Q: The target is a response regulator from Actinomycetota, and the binder is a 77-residue minibinder.

Target sequence: MKRRVLVVDDDALTLEILRTILDLEDFAVRTAGDGEAALAAVAEERPDVLVLDVMMPGLTGFEVCSRLRSEPATGDLPIILLTARDGDDDRRVGLECGADAYLIKPFSPLKLIETIRSIDRAAAPAAAEESA

Starting binder sequence: SSSSLSEEEREELEKLISFQERLLERARKKIEEAREALENNPNLSEKARERYKLLVKTFEEYKKVFEEELRELRAQQ

A model of the two together, with the target as the first chain:
Amino acid sequence: MKRRVLVVDDDALTLEILRTILDLEDFAVRTAGDGEAALAAVAEERPDVLVLDVMMPGLTGFEVCSRLRSEPATGDLPIILLTARDGDDDRRVGLECGADAYLIKPFSPLKLIETIRSIDRAAAPAAAEESA
Amino acid sequence: SSSSLSEEEREELEKLISFQERLLERARKKIEEAREALENNPNLSEKARERYKLLVKTFEEYKKVFEEELRELRAQQ
């Protein structure tokens, strides 16, 4: 069963980069072009991981993240933020909105994949913890 | 460099190298396709032409990141 990844960015080139990277792995990839579309896509079918650009017109990635964290149905959704710059404000707001990770563009494809697998594994029930 | 990798670690390293090699191939194809579109469609709107130019620039930038990571992985062999 493929892991479902929702990728959100208003920049079609960034979506194409992310799809190019993710198509080499066995993911079921959906995309959204803005924050409202992202919220609608999550509500329609909850993904296993959300990859979410910060800088979007309208709802920013920070605002989308905060909204999802405030809802019980999505409060534990694994979220990776993507940002164009490593600024102190972006890091601070990312921690405050509750994202699980963030990456600075241009990002390492291996770090992106590793982060998705790490975050997805942490969100799933730990089999070893439940076996005892 | 590591003087001793387990068999499991060597196998994982080989998988990561293969992933990066395939990713580089896909990036090269995207760049080539965009350049061919620019060359073969002289009637593209200015907006469409600028989009293809940005695609080439963006994928070239990411290709450099992919190449550097591949170099780092191969140094671990």

All the structures and binding outcomes discussed here come from computation, not from experiments. The first candidate puts tryptophan in place of Val65, on the binder's second helix, where the valine packs against the target's loop residue Pro106. Would you be able to tell me whether this swap damages the interface?

A: Yes, binding is predicted to suffer badly, so the starting design remains the working design. The model finds no reliable placement for this candidate, so tryptophan's contacts can't be read. The likely reason is size: a large ring system replaces a small side chain that already fits.

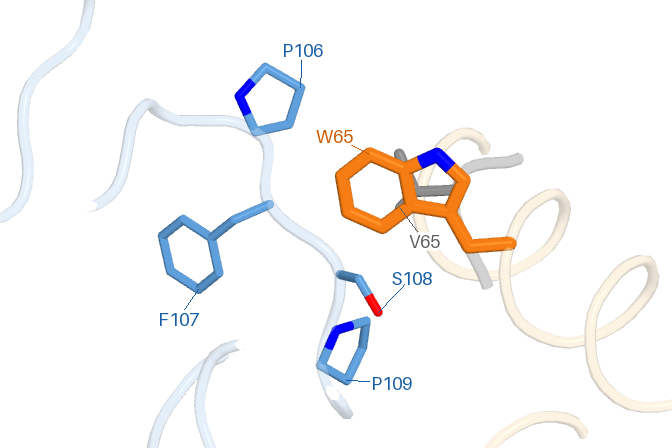
Close-up of tryptophan in place of Val65, with the old side chain in gray, the new one in orange and the target's Pro106, Phe107, Ser108 and Pro109 in blue. Dashes in these pictures mark polar contacts in a single prediction; some don't hold up in repeat predictions, and the text doesn't count them.

Q: Next come two swaps on the binder's first helix: histidine in place of Lys15, which has no steady target contact, and arginine in place of Lys30, which packs on the target's Glu16 and forms a salt bridge with it. Is this variant a stronger binder?

A: Yes, much stronger by prediction, and it becomes the working design. His15 now hydrogen-bonds to the target's Glu25 and packs on it, while Arg30 keeps the salt bridge to Glu16. Both side chains plausibly suit acidic partners, though the pair was tested together and the gain can't be divided between them.

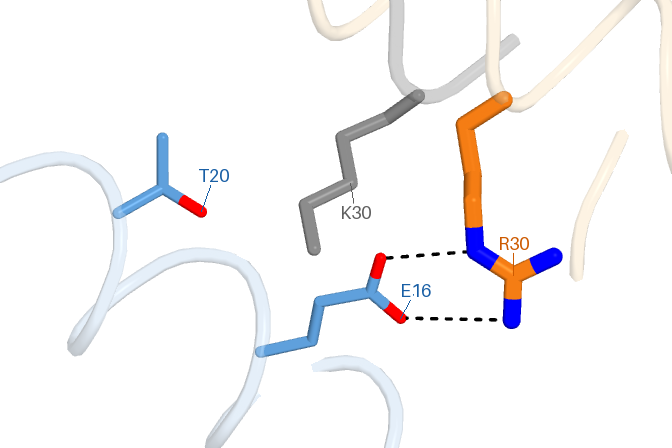
Close-up of arginine in place of Lys30, with the target's Glu16 and Thr20.

Q: The next candidate carries four swaps: tyrosine in place of Phe19, lysine in place of Arg26, serine in place of Arg30 and leucine in place of Glu69. Phe19 packs on the target's Ile21, Leu24, Glu25, Pro109 and Leu110; Arg26 on Thr20; Arg30 pairs with Glu16; Glu69 hydrogen-bonds to Ser108 and packs on Ser108 and Leu110. Is binding preserved, improved or reduced?

A: Sharply reduced, according to the model, and the working design stays. No trustworthy pose emerges, so the new contacts are unknown. Serine can't supply the charge that pairs with Glu16, nor leucine the hydrogen bond to Ser108. Either loss may contribute, but the four swaps can't be separated.

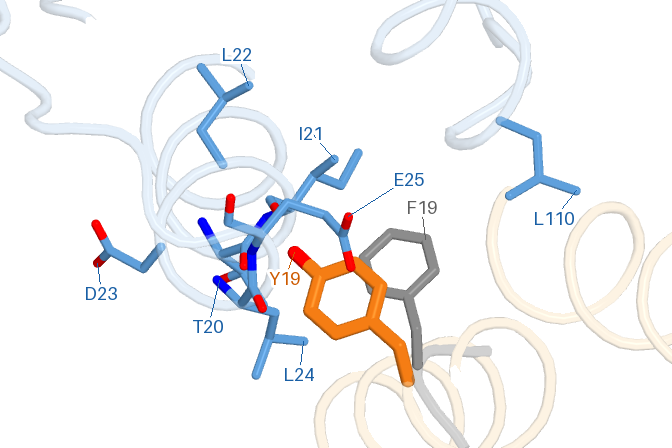
Close-up of tyrosine in place of Phe19, laid onto the earlier design's pose, with the target's Thr20, Ile21, Leu22, Asp23, Leu24, Glu25 and Leu110.

Q: Now a single swap, aspartate in place of Glu69 on the second helix, where the glutamate hydrogen-bonds to the target's Ser108 and packs on Ser108 and Leu110. Is it true that this would leave binding unaffected?

A: No, binding is predicted to rise, and aspartate is carried forward. Asp69 keeps the hydrogen bond to Ser108 and the contact with Leu110, which the binder's Leu16 and Gln20 now reach too. The shorter acid may simply fit better here while keeping its polar partner.

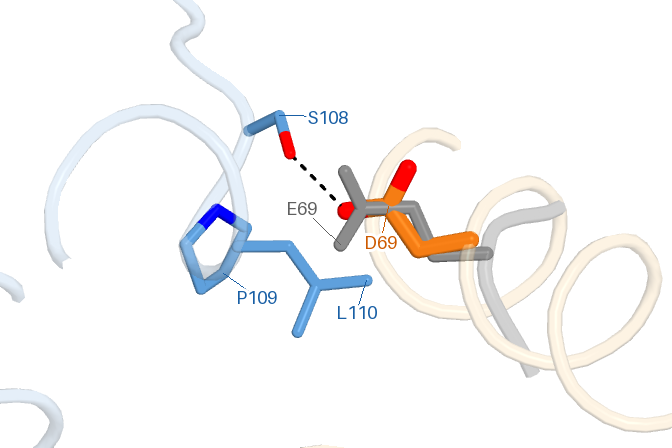
Close-up of aspartate in place of Glu69, with the target's Ser108, Pro109 and Leu110.

Q: Another four together: isoleucine in place of Phe19, phenylalanine in place of Leu55, methionine in place of Phe59 and lysine in place of Tyr62. Phe19 spans the target's Ile21, Leu24, Glu25, Pro109 and Leu110; Leu55 sits on Leu13; Phe59 on Glu16 and Ile17; Tyr62 on Ile17, Pro106 and Phe107. Tell me if this compromises binding.

A: Yes, the model expects a severe loss, and the working design is unchanged. Again the candidate has no dependable pose to examine. Three aromatic side chains disappear from a largely nonpolar surface, which probably hurts, but no single swap can be blamed.

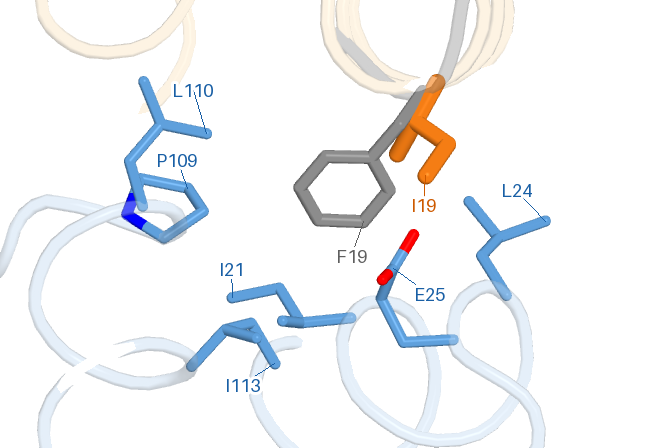
Close-up of isoleucine in place of Phe19, laid onto the earlier design's pose, with the target's Ile21, Leu24, Glu25, Pro109, Leu110 and Ile113.

Q: The following candidate pairs glutamate in place of Leu55, which packs on the target's Leu13, with histidine in place of Tyr62, which packs on Ile17, Pro106 and Phe107. Does it damage the interface?

A: Yes, binding is predicted to weaken, so neither swap is kept. Glu55 still lies against Leu13, but His62 loses Phe107. A charged side chain against leucine and a smaller, more polar ring in place of tyrosine are both plausible causes, not separable here.

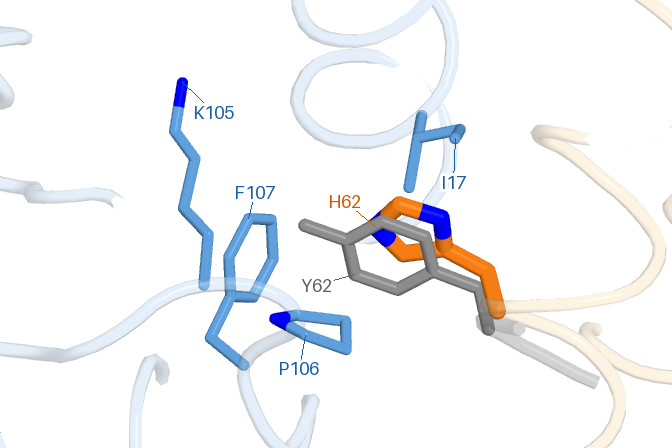
Close-up of histidine in place of Tyr62, with the target's Ile17, Lys105, Pro106 and Phe107.

Q: Lysine in place of Tyr52 comes next. This second-helix tyrosine has no steady contact with the target. Is the variant a stronger binder?

A: No, it's predicted to be a weaker one, and Tyr52 stays. Lys52 doesn't touch the target either. Elsewhere, His15 loses its packing on Glu25, and Leu16 and Phe19 lose Leu110, while Arg26, Phe59 and Glu61 each gain a contact. Those mixed shifts don't clearly explain the result.

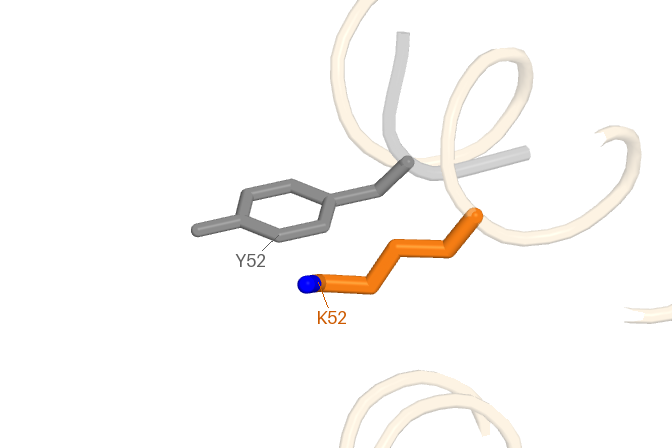
Close-up of lysine in place of Tyr52, where no target residue is close enough to be drawn.

Q: Back on the first helix, histidine in place of Arg26, which packs on the target's Leu24. Is binding preserved, improved or reduced?

A: Improved, the model predicts, and His26 joins the working design. It gives up Leu24 but hydrogen-bonds to the target's Glu16 and packs on Thr20. A polar ring probably suits this mixed patch of acid and threonine.

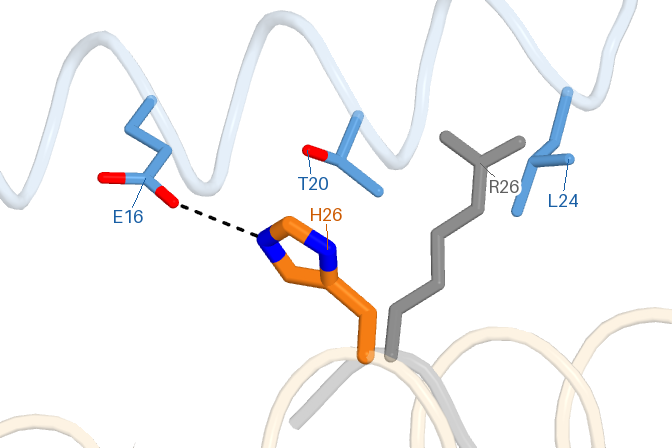
Close-up of histidine in place of Arg26, with the target's Glu16, Thr20 and Leu24.

Q: Two second-helix swaps follow: phenylalanine in place of Tyr62, which packs on the target's Ile17, Pro106 and Phe107, and tyrosine in place of Leu73, which packs on Leu110. Would binding be unaffected?

A: No, a large drop is predicted, and both swaps are dropped. Phe62 and Tyr73 keep the contacts of the residues they replace, but Gln20 and Asp69 lose Leu110. Tyrosine's extra bulk near Leu110 might disturb those neighbors, though the lost hydroxyl at position 62 can't be ruled out.

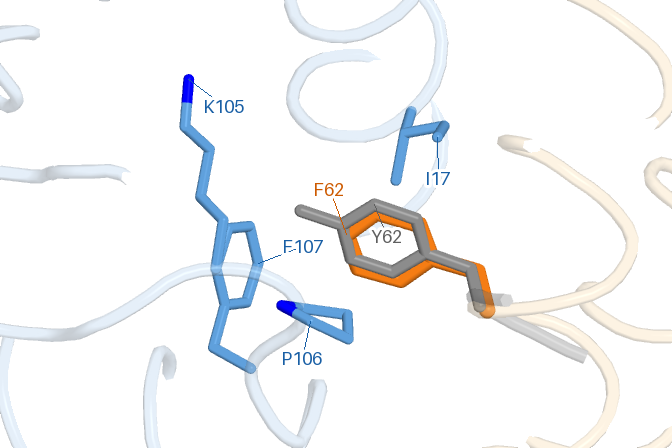
Close-up of phenylalanine in place of Tyr62, with the target's Ile17, Lys105, Pro106 and Phe107.

Q: Four swaps again: tyrosine in place of Phe19, phenylalanine in place of His26, aspartate in place of Glu61 and alanine in place of Asp69. Phe19 packs on the target's Ile21, Leu24, Glu25, Pro109 and Leu110; His26 hydrogen-bonds to Glu16 and packs on Thr20; Glu61 only grazes Pro106; Asp69 hydrogen-bonds to Ser108 and packs on Leu110. Is binding compromised?

A: Yes, heavily, by prediction, and the working design holds its place. Tyr19 gains a hydrogen bond to the backbone of Ile21 but no longer packs on that residue. Phe26 packs on Glu16, Ile17 and Thr20 without the hydrogen bond, Asp61 changes little, and Ala69 reaches nothing. Losing polar partners at Glu16 and Ser108 probably matters, but the shares are unknown.

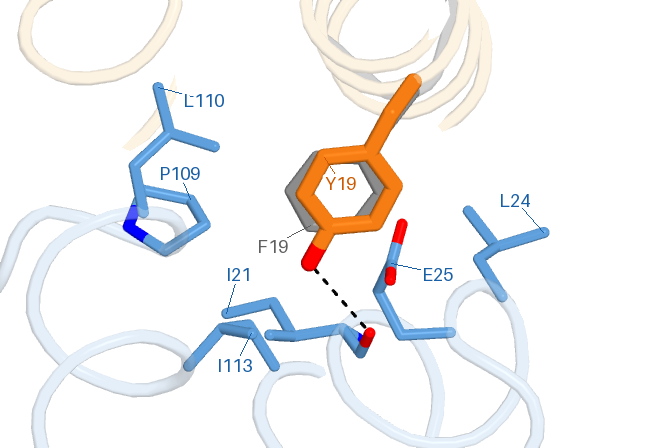
Close-up of tyrosine in place of Phe19, with the target's Ile21, Leu24, Glu25, Pro109, Leu110 and Ile113.

Q: Consider arginine in place of Leu54, a second-helix residue packed on the target's Leu13. Does this swap damage the interface?

A: No, binding is predicted to hold about level, and without a gain Leu54 stays. Arg54 forms a salt bridge with the target's Asp11 but loses the contact with Leu13. One interaction seems to be traded for the other.

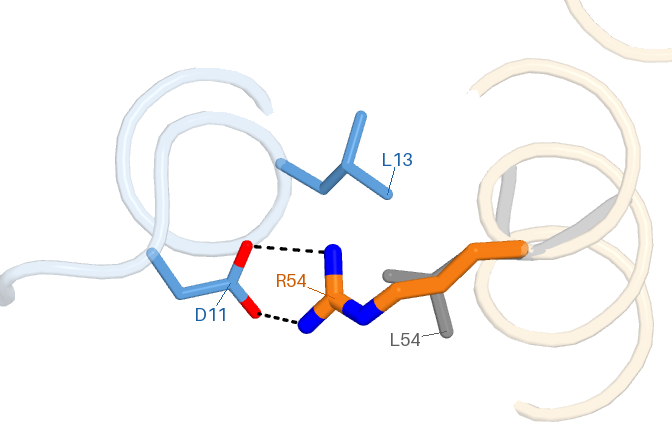
Close-up of arginine in place of Leu54, with the target's Asp11 and Leu13.

Q: Now glutamine in place of Leu16, which barely reaches the target's Leu110; phenylalanine in place of Arg51, which has no steady contact; arginine in place of Leu54, which packs on Leu13; and tyrosine in place of Phe66, which packs on Pro109. Is this a stronger binder?

A: Yes, it's predicted to be stronger, and all four swaps enter the working design. Gln16 packs on Leu110, Phe51 on Leu13, and Tyr66 still on Pro109. Arg54 both pairs with Asp11 and packs on Leu13. Since that arginine alone made little difference, the gain probably needs the other swaps, perhaps including the new aromatic contact with Leu13.

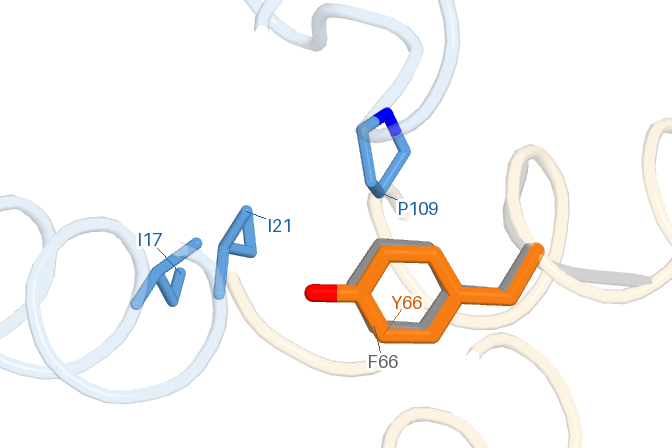
Close-up of tyrosine in place of Phe66, with the target's Ile17, Ile21 and Pro109.

Q: The next candidate has tyrosine in place of Arg22, which packs on the target's Leu24; leucine in place of Arg54, which pairs with Asp11 and packs on Leu13; valine in place of Tyr62, which covers Ile17, Pro106 and Phe107; and tryptophan in place of Tyr66, on Pro109. What happens to binding: preserved, improved or reduced?

A: Reduced, and by a wide margin in the model, so nothing is carried forward. Tyr22 keeps Leu24 and Leu54 keeps Leu13, but the salt bridge is gone. Trp66 packs on Ile17 and Pro109 and hydrogen-bonds to the backbone of Phe107, yet Val62 only skims Ile17 and Pro106. Valine is probably too small to replace tyrosine's coverage, though the combination hides each swap's share.

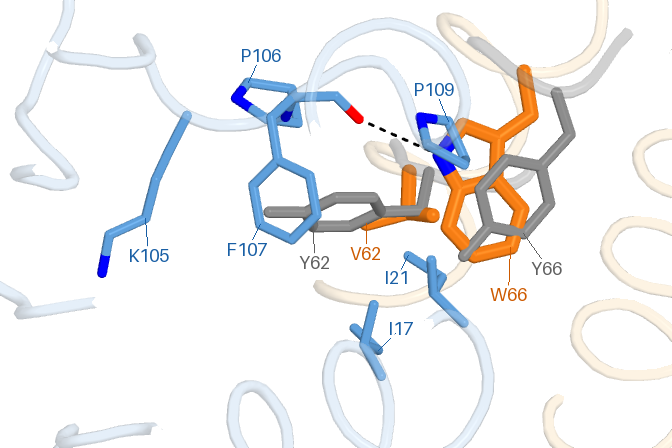
Close-up of tryptophan in place of Tyr66 and valine in place of Tyr62, with the target's Ile17, Ile21, Lys105, Pro106, Phe107 and Pro109.

Q: Phenylalanine in place of His15 is a lone swap. The histidine hydrogen-bonds to the target's Glu25 and packs on it. Is binding left unaffected?

A: No, binding is predicted to drop, and His15 remains. Phe15 still packs on Glu25 but can't hydrogen-bond through its side chain, which likely accounts for at least part of the loss.

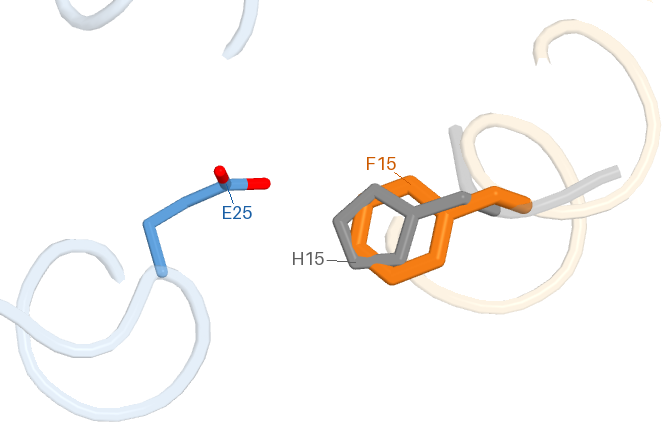
Close-up of phenylalanine in place of His15, with the target's Glu25.

Q: Tell me if isoleucine in place of Arg22 compromises binding. The arginine packs on the target's Leu24.

A: No, binding is predicted to stay essentially intact, though with no gain the working design keeps Arg22. Ile22 also packs on Leu24, so nonpolar contact may be all this position needs to provide.

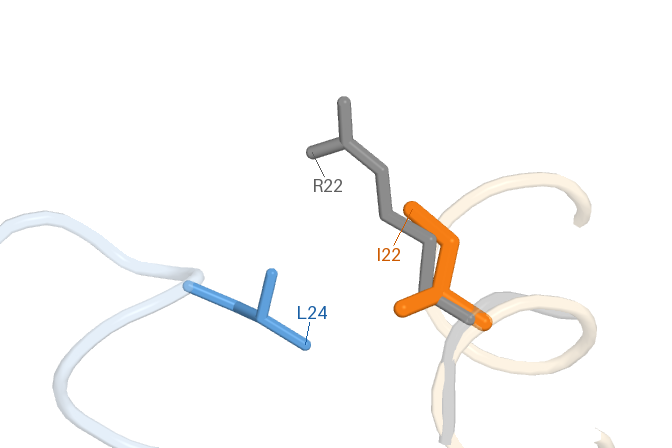
Close-up of isoleucine in place of Arg22, with the target's Leu24.

Q: What about arginine in place of Glu61, which packs on the target's Pro106 from the second helix? Does it damage the interface?

A: No, binding is expected to remain about the same, and Glu61 is retained. Arg61 packs on Pro106 too. Proline's side chain is uncharged, which may be why reversing the binder's charge matters little.

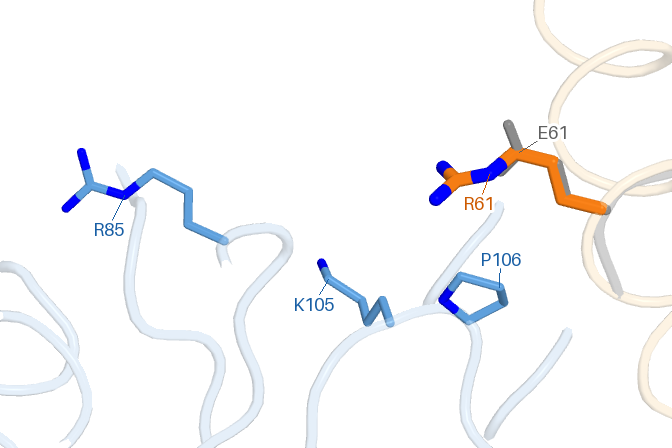
Close-up of arginine in place of Glu61, with the target's Arg85, Lys105 and Pro106.

Q: This candidate joins leucine in place of Phe19, which packs on the target's Ile21, Leu24, Glu25, Pro109 and Leu110, with leucine in place of Arg30, which pairs with Glu16. Is it a stronger binder?

A: No, it's predicted to be weaker, and the working design stands. Leu19 reaches only Leu24 and Glu25, and Leu30 has no steady contact. A smaller side chain at 19 and a missing charge at 30 both plausibly hurt, in unknown proportion.

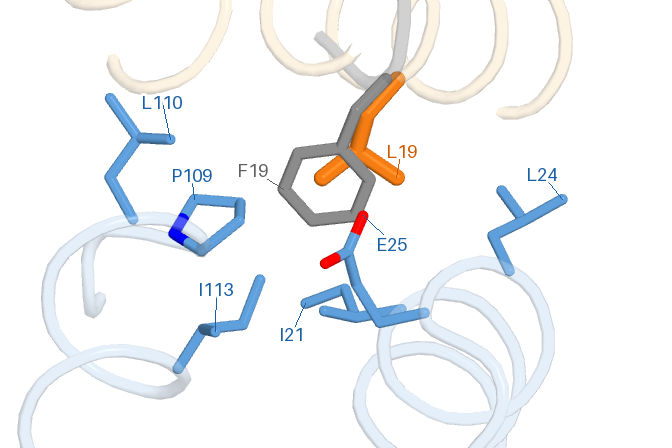
Close-up of leucine in place of Phe19, with the target's Ile21, Leu24, Glu25, Pro109, Leu110 and Ile113.

Q: Which design is best overall, then?

A: The one that took in Gln16, Phe51, Arg54 and Tyr66, on top of His15, Arg30, Asp69 and His26. It's predicted to bind far better than the start.

Final binder sequence: SSSSLSEEEREELEHQISFQERLLEHARKRIEEAREALENNPNLSEKAREFYKRLVKTFEEYKKVYEEDLRELRAQQ

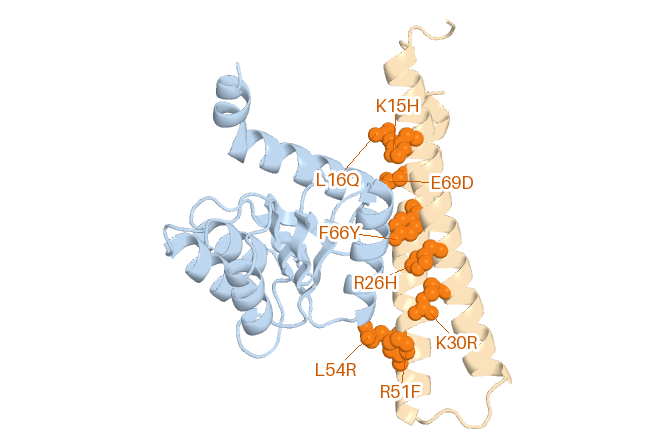
The whole final complex, with the target in pale blue, the binder in pale orange and the side chains that differ from the start as orange spheres.

Q: What does this target want from a binder?

A: The predictions favor broad nonpolar coverage edged with well-placed polar groups. Phe19 and Tyr62 carry much of the nonpolar contact, across the target's Ile21, Leu24, Pro109 and Leu110 and its Ile17, Pro106 and Phe107. Every replacement tried at either position lost, though always alongside other swaps, so keeping both is prudent rather than proven.

Around them, the target's acids call for matching partners: histidine at 15 for Glu25, and histidine at 26 and arginine at 30 for Glu16. The single swaps support His15 over phenylalanine and His26 over arginine; the case for Arg30 rests on combinations. At 69, a short acid suits Ser108, with aspartate favored over glutamate directly.

Near Leu13, keep Leu55 and Phe51, on evidence from combinations only. Position 54 accepts leucine or arginine about equally when changed alone, and 22 and 61 also tolerate the single swaps tried. Avoid tryptophan at 65, and leave Tyr52 alone even though its contacts don't show why.